Interviewer: The target is a GIY-YIG nuclease family protein from Bacteroidota, possibly one domain of it: MPELFYIYVLESLSSNKRYVGMTIDINRRLKEHNAGKSKFTNAFKPWKIIYSETANSRKSARGREKYLKSAAGRRFLKNIFSLND

The starting design is a 91-residue minibinder: EDALEDFIWIVFQFIDDMAAEDDDDGDLSEDDLKEVADFTKEELKEFKKENPNIKKDLKAFVKYMKKNYPNDDEDFVMNVLVGILEEVLKQ

Where do they meet?

Designer: The binder's first helix lies against a target strand running from Arg18 to Met22, flanked by the target's Phe40 and a helix bearing Arg62, Glu65, Lys66 and Lys69. The binder's second helix reaches toward the target's Ala71 and Arg74. All structures and binding effects here are computed, reflecting how a prediction rates the interface, and none is measured.

Interviewer: What does Gln13Asp do in the first helix?

Designer: It is predicted to impair binding severely. Gln13 rests against the target's Tyr19 and Lys69 and hydrogen-bonds to its Val20 backbone. Aspartate yields no reliable pose, perhaps because it brings charge into a sheltered spot and cannot donate a hydrogen bond.

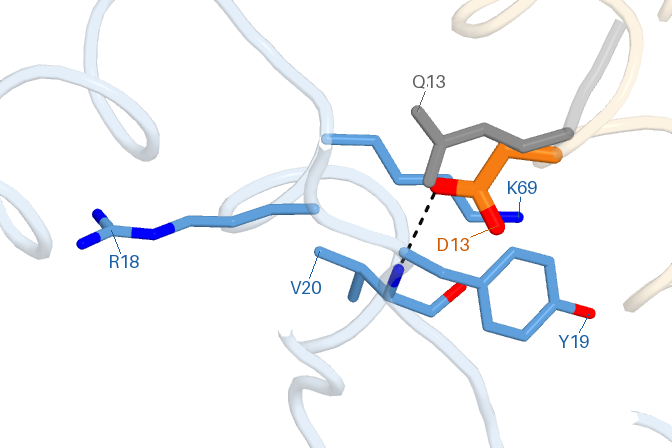
Gln13Asp near the target's Tyr19, Val20 and Lys69, with the old side chain gray, the new one orange and target residues blue. In every panel, a dashed line is a polar contact in that particular model; the text follows the consensus of the predictions, so the two can differ.

Interviewer: And Phe47Lys, in the second helix?

Designer: Predicted binding is about the same, so the incumbent, the best design so far, stays. Phenylalanine only grazes the target's Arg74, and lysine makes no lasting contact. The binder's Glu43 loses its salt bridge to Arg74, apparently at little cost.

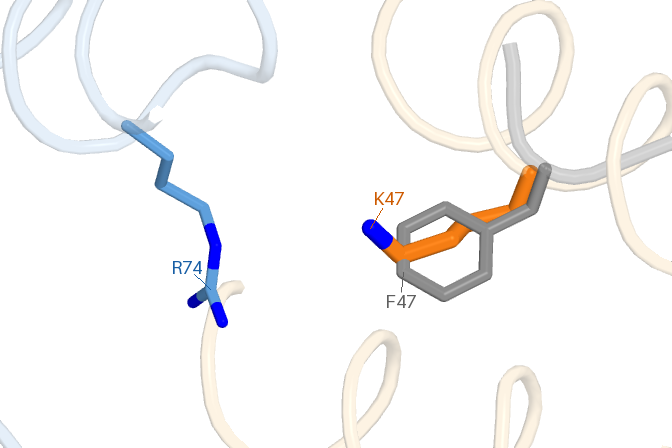
Phe47Lys beside the target's Arg74.

Interviewer: What about Asn79Thr, in the fourth helix?

Designer: The calculation is indifferent, and the swap is dropped. Neither side chain engages the target.

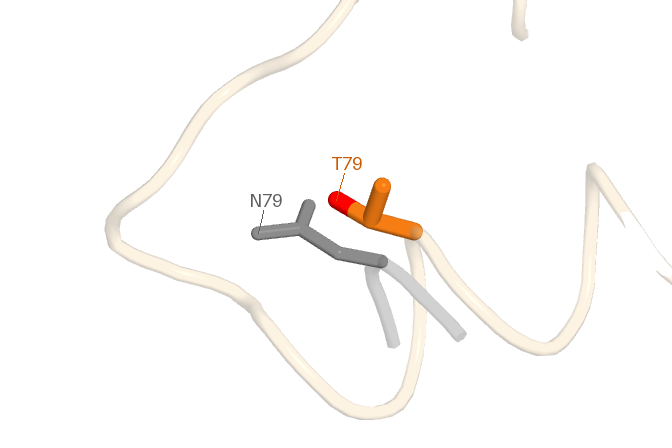
Asn79Thr, with no target residue close enough to draw.

Interviewer: How does Phe14Glu fare in the first helix?

Designer: It is expected to be a weaker binder. The ring lies across the target's Arg62, Glu65, Lys66 and Lys69, whose side chains offer greasy stems beneath their charged tips. Glutamate trades that packing for a salt bridge to Lys69, seemingly a poor exchange.

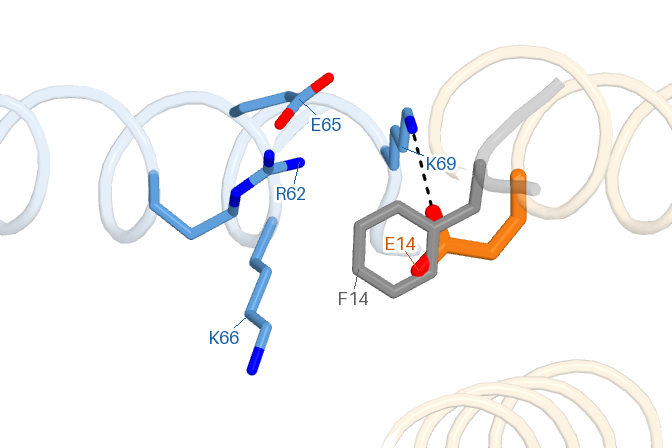
Phe14Glu among the target's Arg62, Glu65, Lys66 and Lys69.

Interviewer: Suppose a trial combines Phe12Tyr + Gln13Met + Glu43Ser?

Designer: Little change is predicted, and the incumbent stands. Tyr12 meets the target's Phe40 as phenylalanine does. Met13 replaces the hydrogen bond to the target's Val20 with packing. Ser43 gives up the bridge to the target's Arg74, while the binder's Glu46 gains a bond to the target's Ala71 backbone. Gains and losses could be cancelling.

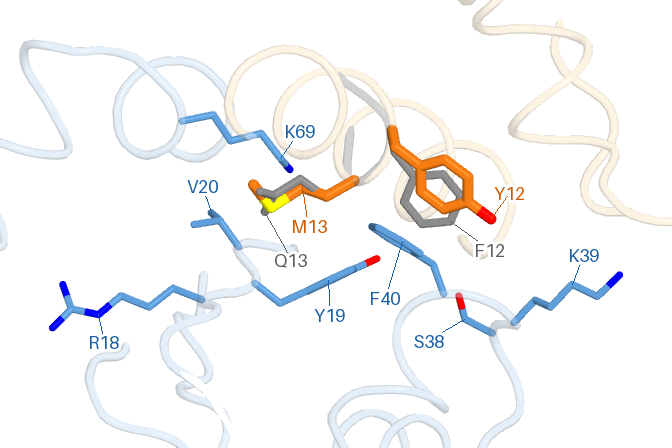
Gln13Met and Phe12Tyr near the target's Tyr19, Val20, Phe40 and Lys69.

Interviewer: What happens with Trp9Pro, in the first helix?

Designer: The calculation disfavors it. Tryptophan nestles among the target's Lys17, Tyr19, Phe40 and Trp47 and hydrogen-bonds to its Arg18 backbone. Proline gives no dependable pose, plausibly because it lacks that broad ring and may also bend the helix.

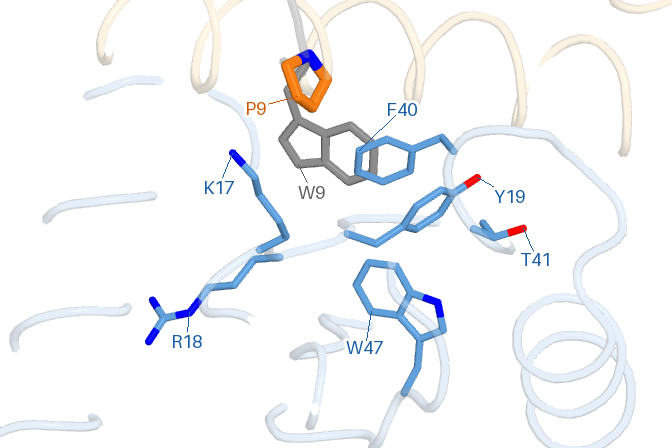
Trp9Pro near the target's Lys17, Arg18, Phe40 and Trp47.

Interviewer: And Phe14His?

Designer: That is predicted to weaken binding. Histidine hydrogen-bonds to the target's Lys69 but loses phenylalanine's packing, and the binder's Met18 leaves the target's Arg62. A smaller, polar ring seems to cover this surface poorly.

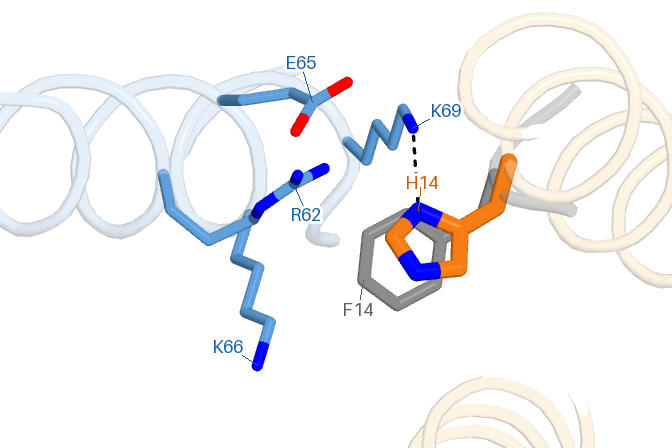
Phe14His facing the target's Arg62, Glu65, Lys66 and Lys69.

Interviewer: What does Glu43Arg do in the second helix?

Designer: It is favored by the calculation and becomes the incumbent. The salt bridge to the target's Arg74 goes, but Arg43 and the binder's Glu46 both settle against the target's Ser70, and Glu46 bonds to its Ala71 backbone. That bond also appears in the neutral trial containing Ser43, so the added packing is the likelier explanation.

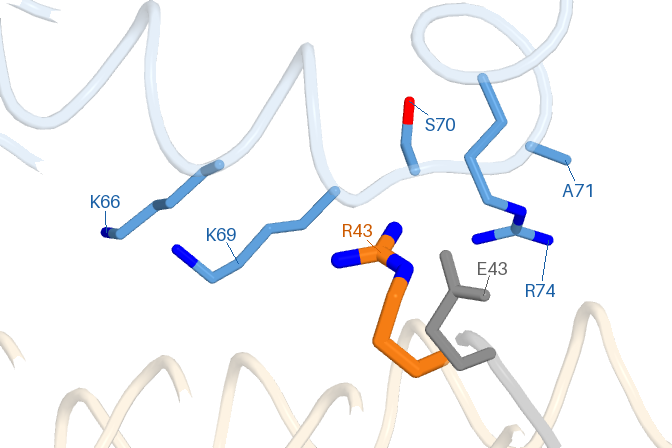
Glu43Arg near the target's Ser70, Ala71 and Arg74.

Interviewer: How about Glu35Asp, in the same helix?

Designer: It probably weakens binding, though the prediction is uncertain, and Glu35 stays. Both acids form a salt bridge with the target's Lys66, but only the longer glutamate also lies against it, which may matter.

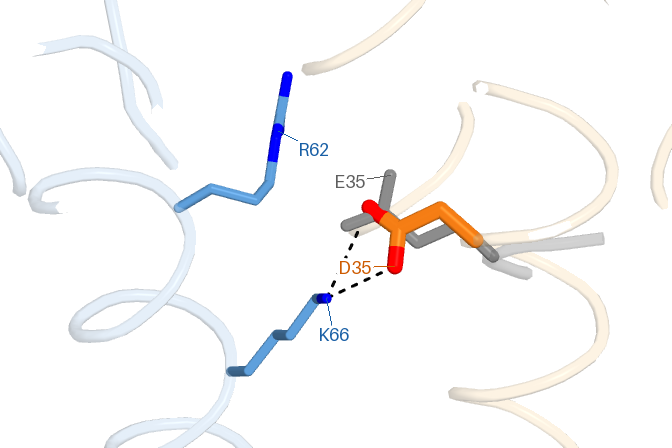
Glu35Asp beside the target's Arg62 and Lys66.

Interviewer: What comes of Met18Gln + Ala20Asp + Asp22Tyr, around the end of the first helix?

Designer: The combination is predicted to impair binding. Position 18 only brushes the target's Arg62 either way, and position 22 makes no lasting contact. Where alanine grazes the target's Arg29, Asp20 bridges to it and Arg28, but also nears the target's negative Glu32. The binder's Asp17 loses a backbone hydrogen bond to the target's Tyr19. No single swap can be blamed.

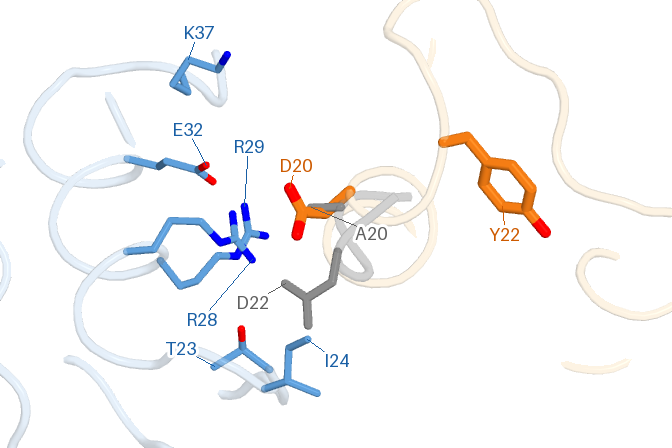
Ala20Asp and Asp22Tyr near the target's Arg28, Arg29 and Glu32.

Interviewer: And Glu1Ser + Phe12Glu + Asp17Ser?

Designer: This is expected to be a stronger binder, and all three carry forward. Position 1 stays clear of the target, and Glu12 keeps the contact with the target's Phe40. Asp17 has salt bridges to the target's Arg29 and Arg62 but sits near its like-charged Glu65. Ser17 gives up the bridges and hydrogen-bonds to Glu65. The binder's Gln13 and Asp16 also gain packing on Phe40. Relieving repulsion may help, but the swaps are not separated.

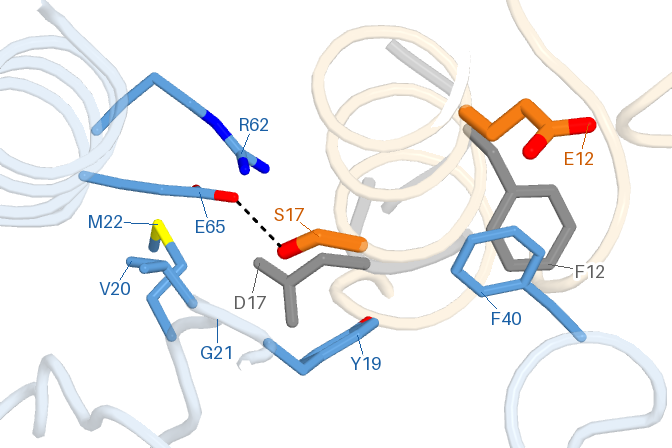
Asp17Ser and Phe12Glu near the target's Tyr19, Phe40, Arg62 and Glu65.

Interviewer: What about Glu21Phe, late in the first helix?

Designer: The calculation strongly disfavors it. Glutamate lies against the target's Arg58 and pairs with its charge. Phenylalanine leaves no trustworthy pose, suggesting that this spot needs the acid or cannot take the bulk.

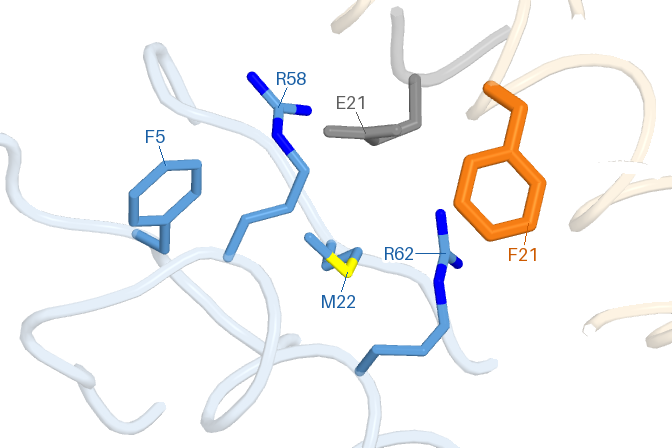
Glu21Phe laid onto the earlier design's pose, near the target's Arg58 and Arg62.

Interviewer: How does Gln13Asn do?

Designer: It is predicted to improve binding and joins the incumbent. Asparagine keeps the packing on the target's Tyr19, Phe40 and Lys69 and the bond to its Val20 backbone, but drops hydrogen bonds to Arg18 and Lys69. The binder's Ile10 now reaches Lys69. The contacts don't fully explain the gain. A compact neutral amide may fit more snugly, and the aspartate trial suggests shortness alone is insufficient.

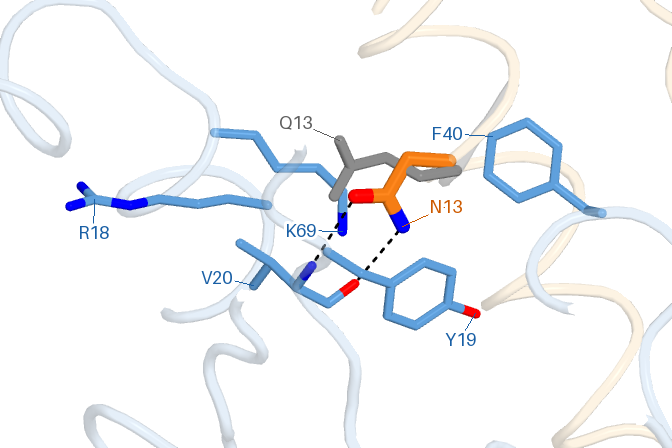
Gln13Asn near the target's Tyr19, Val20, Phe40 and Lys69.

Interviewer: And Trp9Ser?

Designer: A far weaker binder is expected. In this incumbent, tryptophan touches the target's Lys17, Phe40, Phe44 and Trp47 and still bonds to its Arg18 backbone. Serine, presumably too small to fill that space, gives no convincing pose.

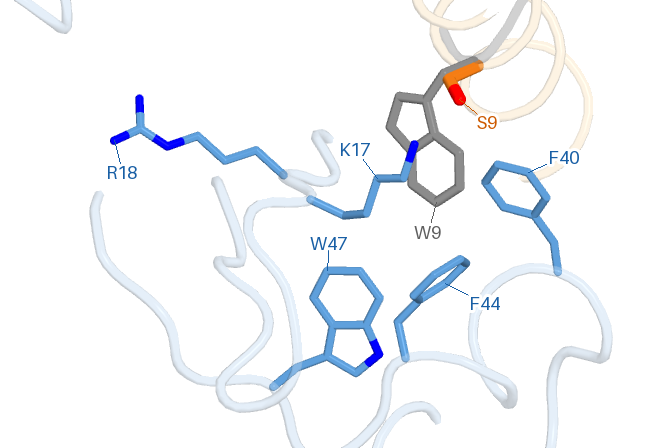
Trp9Ser laid onto the earlier design's pose, near the target's Phe40, Phe44 and Trp47.

Interviewer: What does Phe14Asp do?

Designer: It is predicted to weaken binding sharply. Aspartate bridges to the target's Lys69 but abandons its Arg62, Glu65 and Lys66, and the binder's Ile10 and Asn13 come off Lys69. As with glutamate and histidine, new polar contacts apparently cannot replace the ring's packing.

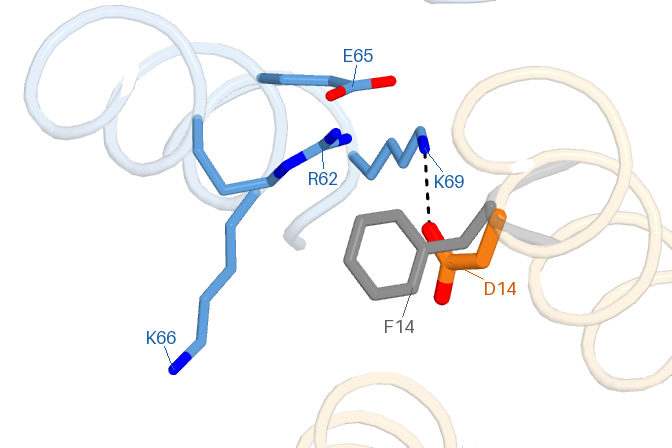
Phe14Asp among the target's Arg62, Glu65, Lys66 and Lys69.

Interviewer: What about Trp9Tyr?

Designer: It is heavily disfavored by the calculation. Tyrosine keeps much of the packing and the bond to the target's Arg18 backbone, but misses its Trp47. The binder's Ile10 and Val77 also lose the target's Lys69 and Phe40, respectively. Tryptophan's full size seems to matter.

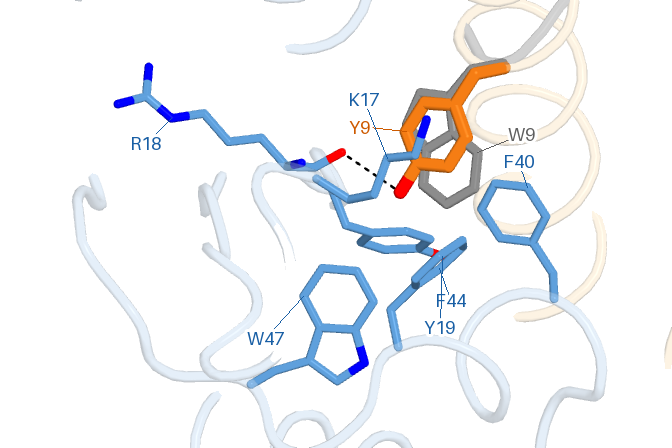
Trp9Tyr near the target's Arg18, Phe40, Phe44 and Trp47.

Interviewer: And Asn13Gln + Phe14Asp + Ile15Val?

Designer: Together they are predicted to impair binding greatly, and no reliable pose emerges. Ile15 has no lasting target contact to lose, but the other swaps undo the favored asparagine and remove the ring from the target's Arg62-to-Lys69 surface. Phe14Asp alone carries a large predicted penalty, so it could suffice.

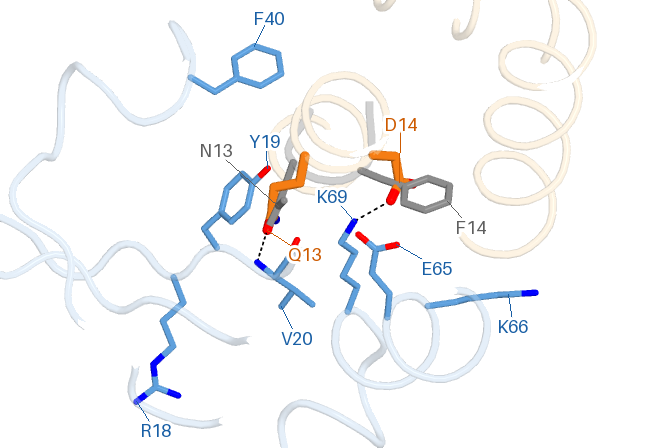
Asn13Gln and Phe14Asp near the target's Tyr19, Val20, Lys66 and Lys69.

Interviewer: How does Glu74Gln fare, in a binder loop?

Designer: The prediction hardly moves, and Glu74 stays. Its backbone hydrogen bond to the target's Lys39 fades to a light touch with glutamine, suggesting a dispensable contact.

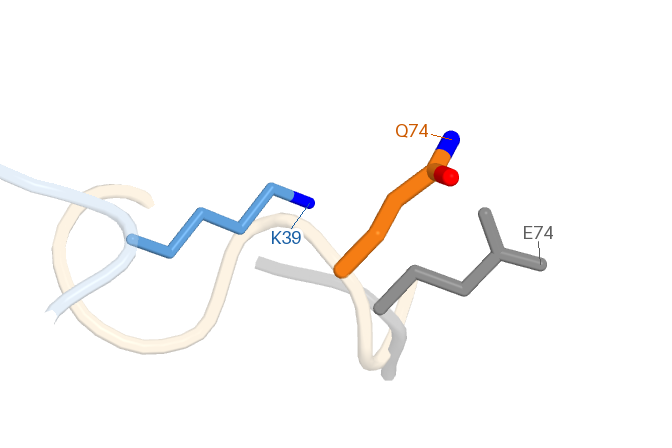
Glu74Gln beside the target's Lys39.

Interviewer: And Phe39Leu, in the second helix?

Designer: That is expected to be a much weaker binder. Phenylalanine presses against the target's Lys66 and Lys69, whereas leucine makes no lasting contact. The binder's Phe14 also loses the target's Arg62 and Glu65, so Phe39 may help seat that neighboring ring.

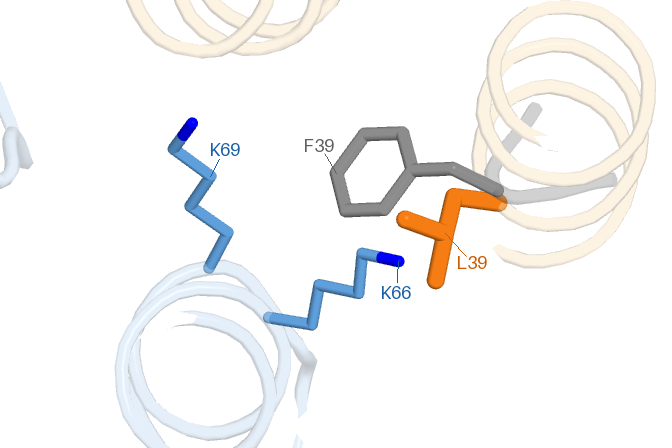
Phe39Leu facing the target's Lys66 and Lys69.

Interviewer: Which design comes out best overall?

Designer: The one carrying Glu1Ser + Phe12Glu + Gln13Asn + Asp17Ser + Glu43Arg. It has a confidently modelled interface and is predicted to bind far more strongly than the start.

Its sequence is: SDALEDFIWIVENFIDSMAAEDDDDGDLSEDDLKEVADFTKERLKEFKKENPNIKKDLKAFVKYMKKNYPNDDEDFVMNVLVGILEEVLKQ

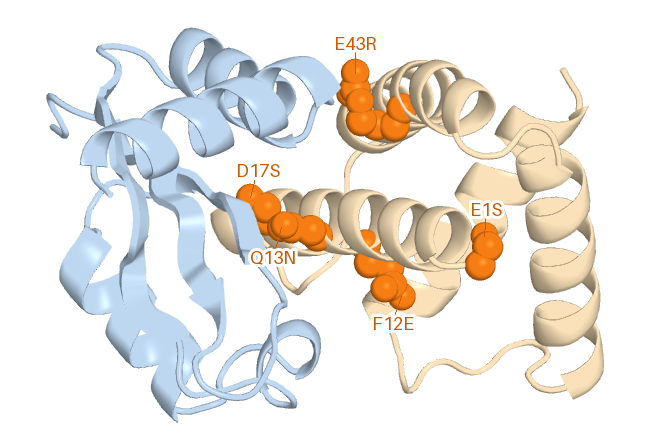
The whole final complex, with the target pale blue, the binder pale orange and side chains that differ from the start as orange spheres.

Interviewer: What does this target want from a binder?

Designer: The predictions favor large aromatic rings: binder Trp9 against the target's Phe40, Phe44 and Trp47, and binder Phe14 and Phe39 across the stems of its Lys66 and Lys69. They favor a compact neutral amide at binder position 13, bonded to the target's Val20 backbone, and glutamate at 21 facing its Arg58. Binder Arg43 is preferred beside the target's Ser70, and probably Glu35 beside its Lys66. Binder Ser17 near the target's Glu65 is supported only in combination.

They argue against shrinking the rings, or putting aspartate at 13 or phenylalanine at 21. Although the site is rich in positive charge, they disfavor trading Phe14's packing for a salt bridge.